# Designing a nanobody against a Rhizobium PaaA-like N-terminal domain-containing protein

Target, the PaaA-like N-terminal domain-containing protein from Rhizobium: MHYFKPSLKRSHQVFVAGDGSIWIGKDSGKSKKIIQSPPPWVTGLVSKLDGEHTIPRILSELKSERYDLTKCDVQDFVSALAGCGLIEES

Starting nanobody, numbered sequentially along the chain: QVQLQESGGGLVQAGGSLRLSCVASGRISSNSENVWFRQAPGKERKFVAAIQRGNTKYAESVKGRFTISRDNAKNTVHLQMNSLKPEDTAVYYCHSFSWSTLDSYWGKGTQVTVSS

All structures and binding effects described here are computed predictions, not measurements.

Round 1. Incorporating Asn31Asp + Arg53Glu + His95Phe + Phe97Tyr is predicted to reduce affinity sharply. In the starting binder's CDR3, His95 rests on target Pro39 and Phe97 on target Ile35, Pro38 and Pro39, while Asn31 and Arg53 make no steady contact. Added polarity at 97 may suit that nonpolar patch poorly, but the variant has no reliable pose in which to check.

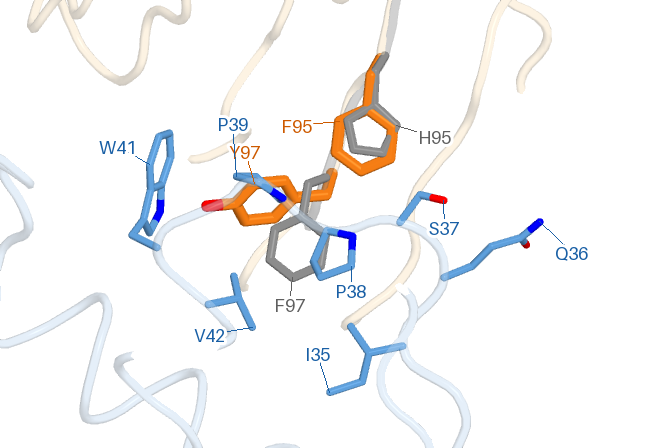
Phe97Tyr and His95Phe overlaid on the earlier pose near target Ile35, Pro38 and Pro39, with old side chains gray, new ones orange and target residues blue. Throughout, dashed lines are the polar contacts of just the one model drawn; a bond that most other predictions lack is treated as absent in the text.

Round 2. When introduced into this binder, Glu33Ser + Trp99His impairs predicted binding. Glu33 in CDR1 only grazes target Trp41, whereas Trp99 in CDR3 lies against target Trp41, Asp73 and Phe77. A smaller, more polar histidine may cover those aromatics less well, although the variant cannot be placed with confidence.

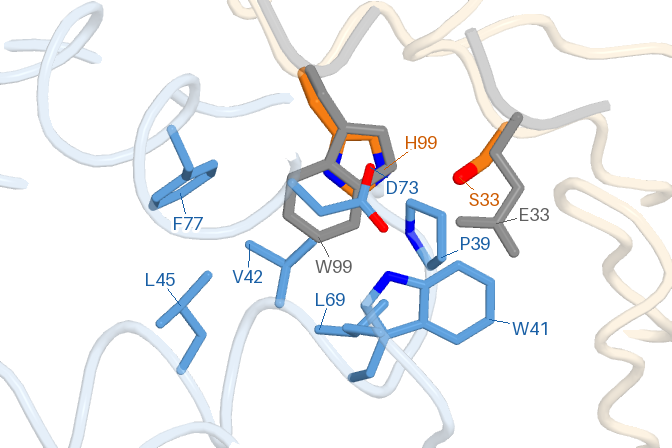
Trp99His and Glu33Ser near target Trp41, Asp73 and Phe77.

Round 3. Predicted binding by the Gln52Ile variant surpasses that of the running best. Either side chain at this CDR2 position just brushes target Asp73, so the benefit may be indirect: binder Glu33 now meets target Pro39, Ala50 meets target Trp41, and Lys57 hydrogen-bonds to the backbone of target Glu65. Ile52 is carried forward.

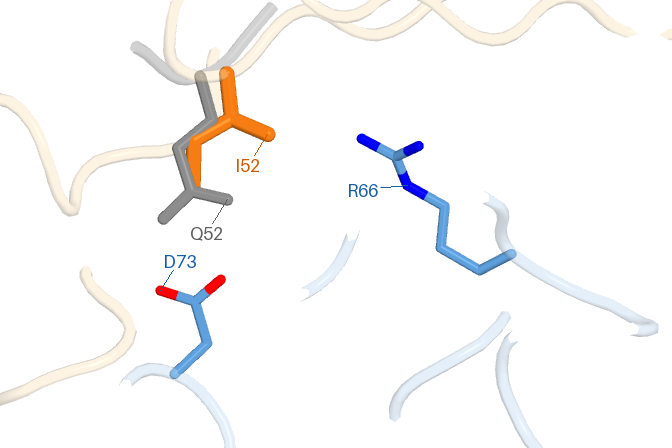
Gln52Ile near target Arg66 and Asp73.

Round 4. Computationally, the binder carrying Ile52Trp binds very unfavorably compared with the running best. Isoleucine's light touch on target Asp73 gives way to no dependable pose at all. The bulky indole may not fit in this arrangement, and Ile52 stays.

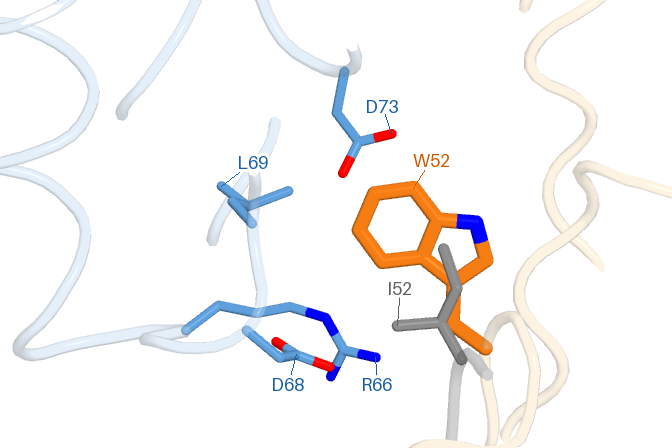
Ile52Trp near target Asp68, Leu69 and Asp73.

Round 5. With Glu33Arg + Ile52Tyr + Trp99Phe + Ser104Gly, the modelled binder appears to bind much more tightly. The pose shifts toward the target's acidic residues. Arg33 gives up glutamate's contact with target Pro39 and hydrogen bond to Trp41, but still packs against Trp41, forms a salt bridge with Asp73 and hydrogen-bonds to the Asp68 backbone. Tyr52 reaches target Cys72 and hydrogen-bonds to Asp76, which also pairs with binder Arg53.

Phe99 covers only target Asp76 and Phe77, where tryptophan had reached as far as Val42, Leu45 and Leu69. Gly104 replaces serine's contacts with target Gln36 with a hydrogen bond between backbones. Better charge matching plausibly helps, though no substitution can be credited alone. All four are carried forward.

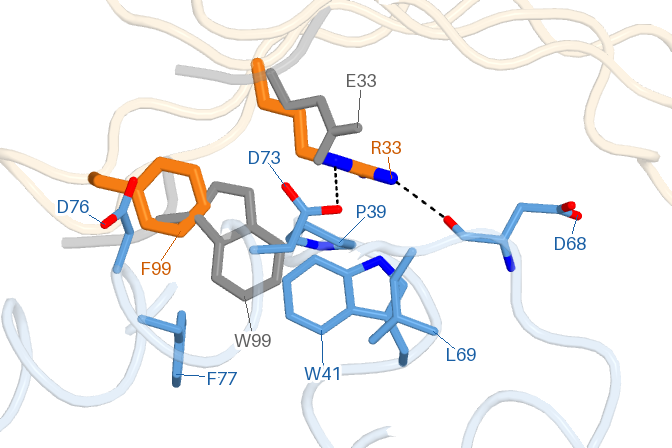
Trp99Phe and Glu33Arg near target Trp41, Asp73, Asp76 and Phe77, with the old binder overlaid on the new pose.

Round 6. Incorporating Arg33Ala + Tyr52Gln + Lys57Arg + Phe99Trp is expected to weaken binding greatly. Ala33 loses all of arginine's steady contacts, Gln52 no longer reaches target Cys72 or Asp76, and Trp99 keeps only target Phe77. Arg57 adds a salt bridge to target Asp73 and a hydrogen bond to the Asp68 backbone, which apparently cannot make up for those losses.

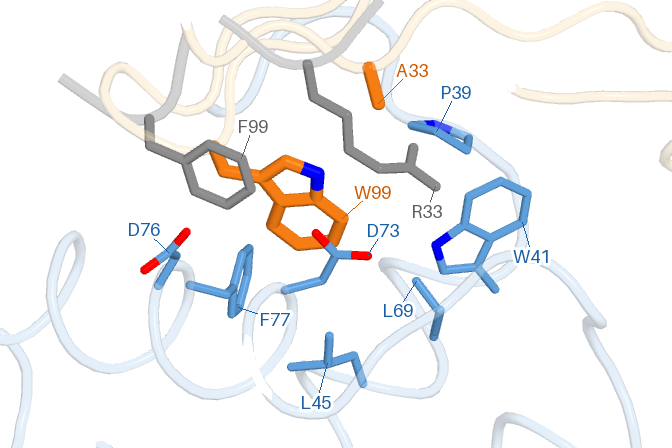
Phe99Trp and Arg33Ala near target Trp41, Asp73, Asp76 and Phe77.

Round 7. In this binder, Tyr52His + Phe99Ala + Leu102Phe + Tyr105Asp severely impairs predicted binding. His52 loses target Cys72 and Asp76, and Ala99 retains only Phe77. Phe102 extends leucine's patch of target Lys33, Ile35, Phe77 and Ala80 to Leu81 and Cys84, while position 105 stays peripheral. The losses around Asp76 may outweigh that wider hydrophobic contact.

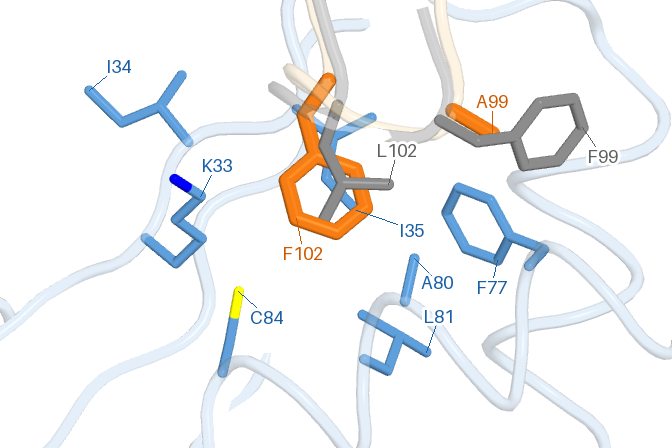
Leu102Phe and Phe99Ala near target Ile35, Phe77, Leu81 and Cys84.

Round 8. Binding by the Phe99Ile variant is predicted to trail far behind that of the running best. Isoleucine still touches target Asp76 and Phe77, so the contacts alone do not explain the drop. A flat ring probably fits against Phe77 better than a branched aliphatic side chain does.

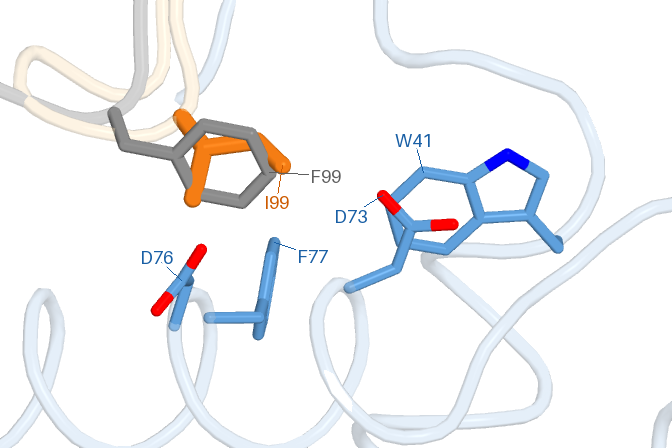
Phe99Ile near target Asp76 and Phe77.

Round 9. Computationally, the binder carrying Arg33Glu + Gly104Thr binds much less well than the running best. The pose moves, with Glu33 touching target Tyr67 in place of Trp41, Asp68 and Asp73, and binder Tyr52 losing its hydrogen bond to Asp76. Thr104 still bonds to the target's Gln36 backbone. Repulsion from the aspartates is a likely contributor, though threonine may share the blame.

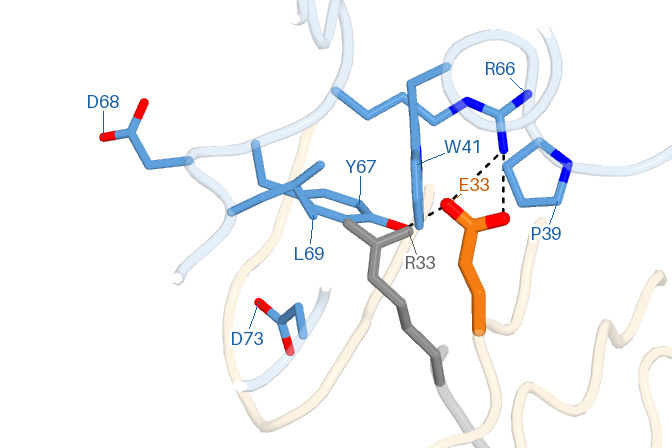
Arg33Glu near target Trp41, Tyr67, Asp68 and Asp73.

Round 10. With His95Val, the modelled binder appears to bind far less tightly. Valine keeps the contact with target Pro39 but cannot make histidine's hydrogen bond to the Ser37 backbone. Binder Phe97 also loses target Pro38, and Leu102 loses Ile35, although both find other partners. The histidine seems to hold CDR3 in register along this target loop.

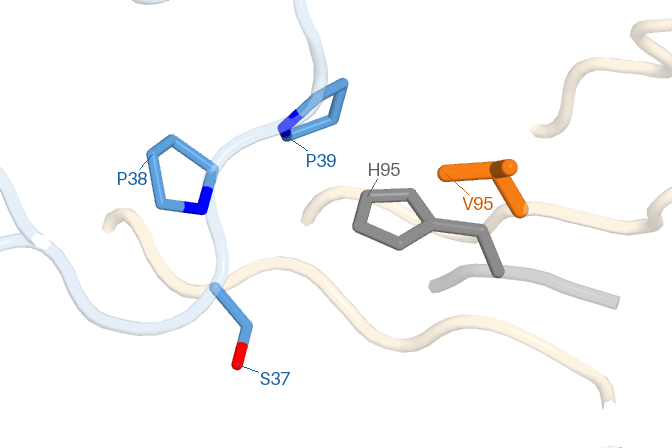
His95Val near target Ser37, Pro38 and Pro39.

Round 11. Incorporating Ser32Ile + Tyr105Ser is predicted to boost affinity. Position 32 makes no steady contact before or after, and Ser105 skims target Ser37 where tyrosine skimmed Gln36 and Ser37. Binder Phe99 gains a contact with target Trp41, so the effect may be indirect, but the contacts say little more. Both substitutions are carried forward.

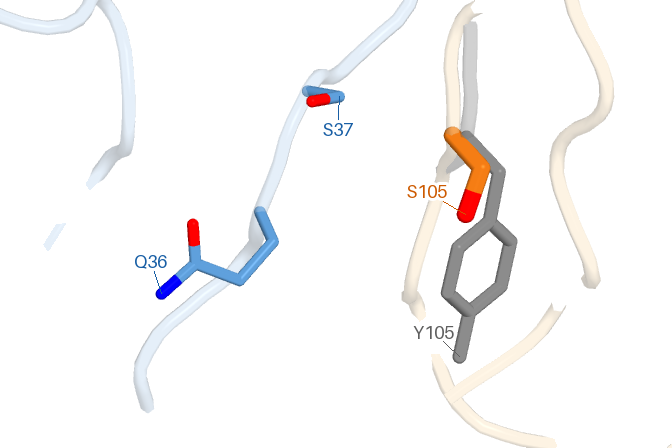
Tyr105Ser near target Gln36 and Ser37.

Round 12. When introduced into this binder, Gly104Pro badly impairs predicted binding. Glycine makes a backbone hydrogen bond with target Gln36, and the variant finds no convincing pose. Proline lacks an amide hydrogen and restricts the backbone, either of which could disrupt that pairing.

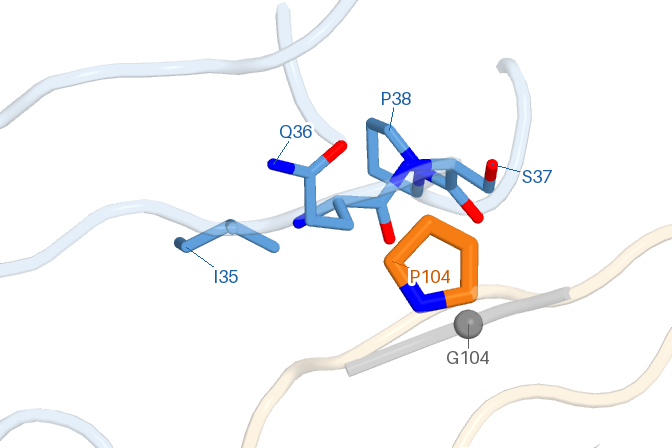
Gly104Pro overlaid on the earlier pose near target Gln36 and Ser37.

Round 13. Predicted binding by the Tyr52Gln + Lys57His + Gly104Thr + Ser105Tyr variant falls well short of the running best. In a shifted pose, Gln52 loses target Cys72 and Asp76, and His57 only grazes Asp68, where lysine packed. Thr104 touches target Gln36 without the backbone bond, and Tyr105 has no steady partner. Binder Arg33 also leaves Trp41, so the damage is probably spread over several sites.

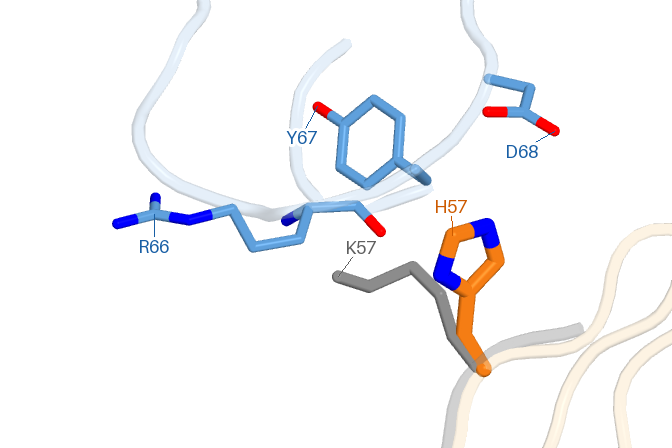
Lys57His near target Arg66, Tyr67 and Asp68, with the old binder overlaid on the new pose.

Round 14. Computationally, the binder carrying Phe97Ile + Phe99Ile compares very poorly with the running best. The two rings had covered target Ile35, Pro38, Pro39, Trp41, Asp76 and Phe77, and without them no pose is trustworthy. Phe99Ile was already costly alone, so the effect at 97 cannot be separated.

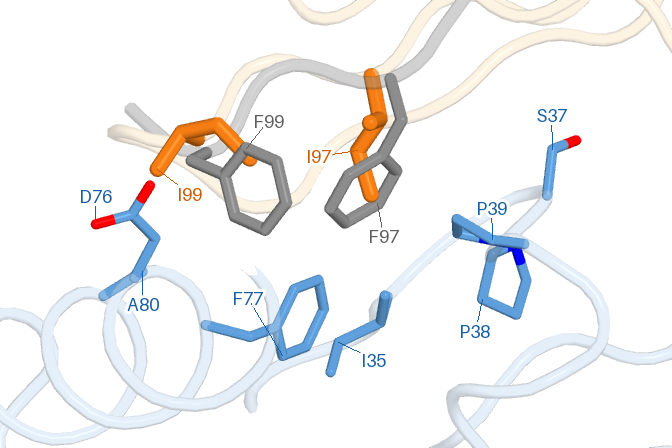
Phe97Ile and Phe99Ile near target Ile35, Pro38, Pro39 and Phe77.

Round 15. With Leu102Phe + Gly104Asp, the modelled binder appears to bind much more weakly. It adopts a different pose, in which Phe102 gains target Ile24 and Cys84 but loses Ile35. Asp104 forfeits the bond to target Gln36 and only brushes Lys33. Added bulk at either position could be displacing CDR3.

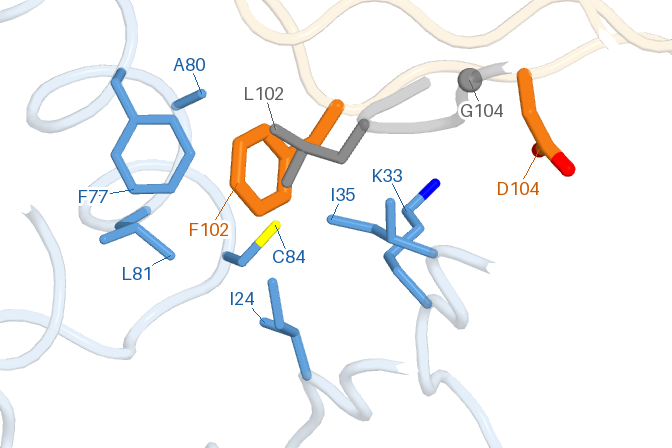
Leu102Phe and Gly104Asp near target Lys33, Ile35, Phe77 and Cys84.

Round 16. Incorporating Tyr52Val + Leu102Ile is expected to lower affinity substantially. Ile102 keeps all of leucine's partners and adds target Cys84, whereas Val52 makes no steady contact. Losing tyrosine's hold on target Cys72 and Asp76 is therefore the likelier cause.

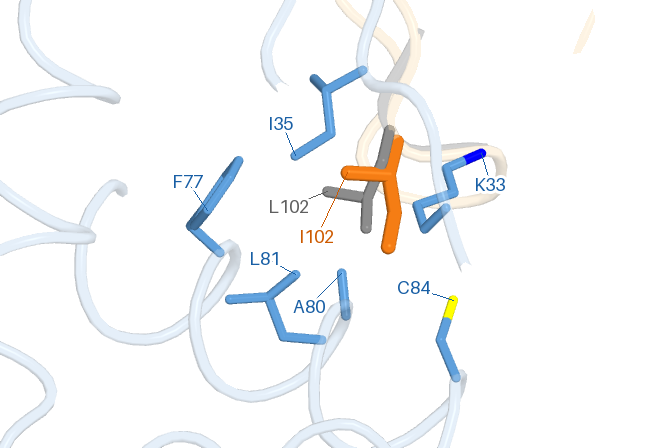
Leu102Ile near target Ile35, Phe77, Leu81 and Cys84.

The best design overall comes from round 11 and carries Ser32Ile + Glu33Arg + Gln52Tyr + Trp99Phe + Ser104Gly + Tyr105Ser. It is predicted to bind far better than the start, through a confidently modelled interface.

Final nanobody: QVQLQESGGGLVQAGGSLRLSCVASGRISSNIRNVWFRQAPGKERKFVAAIYRGNTKYAESVKGRFTISRDNAKNTVHLQMNSLKPEDTAVYYCHSFSFSTLDGSWGKGTQVTVSS

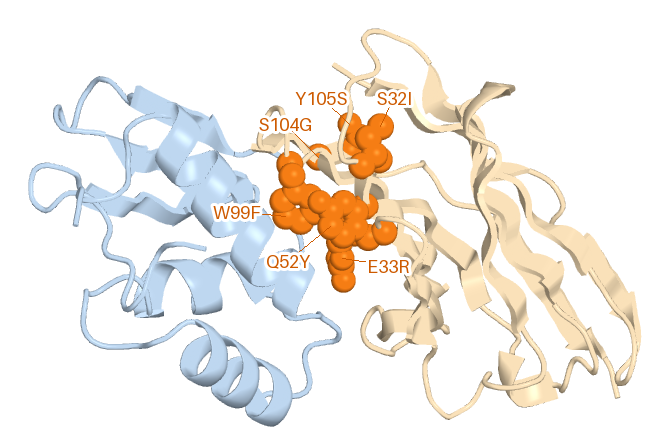
The final complex, with the target pale blue, the binder pale orange and side chains that differ from the start as orange spheres.

Against the target's acidic patch, the predictions favor positive charge and hydrogen-bond donors: binder Arg33 at Asp73, Tyr52 and Arg53 at Asp76, and Lys57 beside Asp68. Around target Phe77 they favor nonpolar side chains, with Phe97 also covering Ile35, Pro38 and Pro39, Phe99 reaching Trp41, and Leu102 lying against Ile35, Ala80 and Leu81. Binder His95, Thr101 and Gly104 secure CDR3 through hydrogen bonds to target Ser37, Lys33 and Gln36, while framework Phe37 and Phe47 rest on target Pro40 and Asp68.

Single substitutions argue against valine at binder position 95, isoleucine at 99, proline at 104 and, in the earlier pose, tryptophan at 52. Combined substitutions caution, less firmly, against removing the positive charge at 33, replacing Tyr52, or enlarging positions 102 and 104.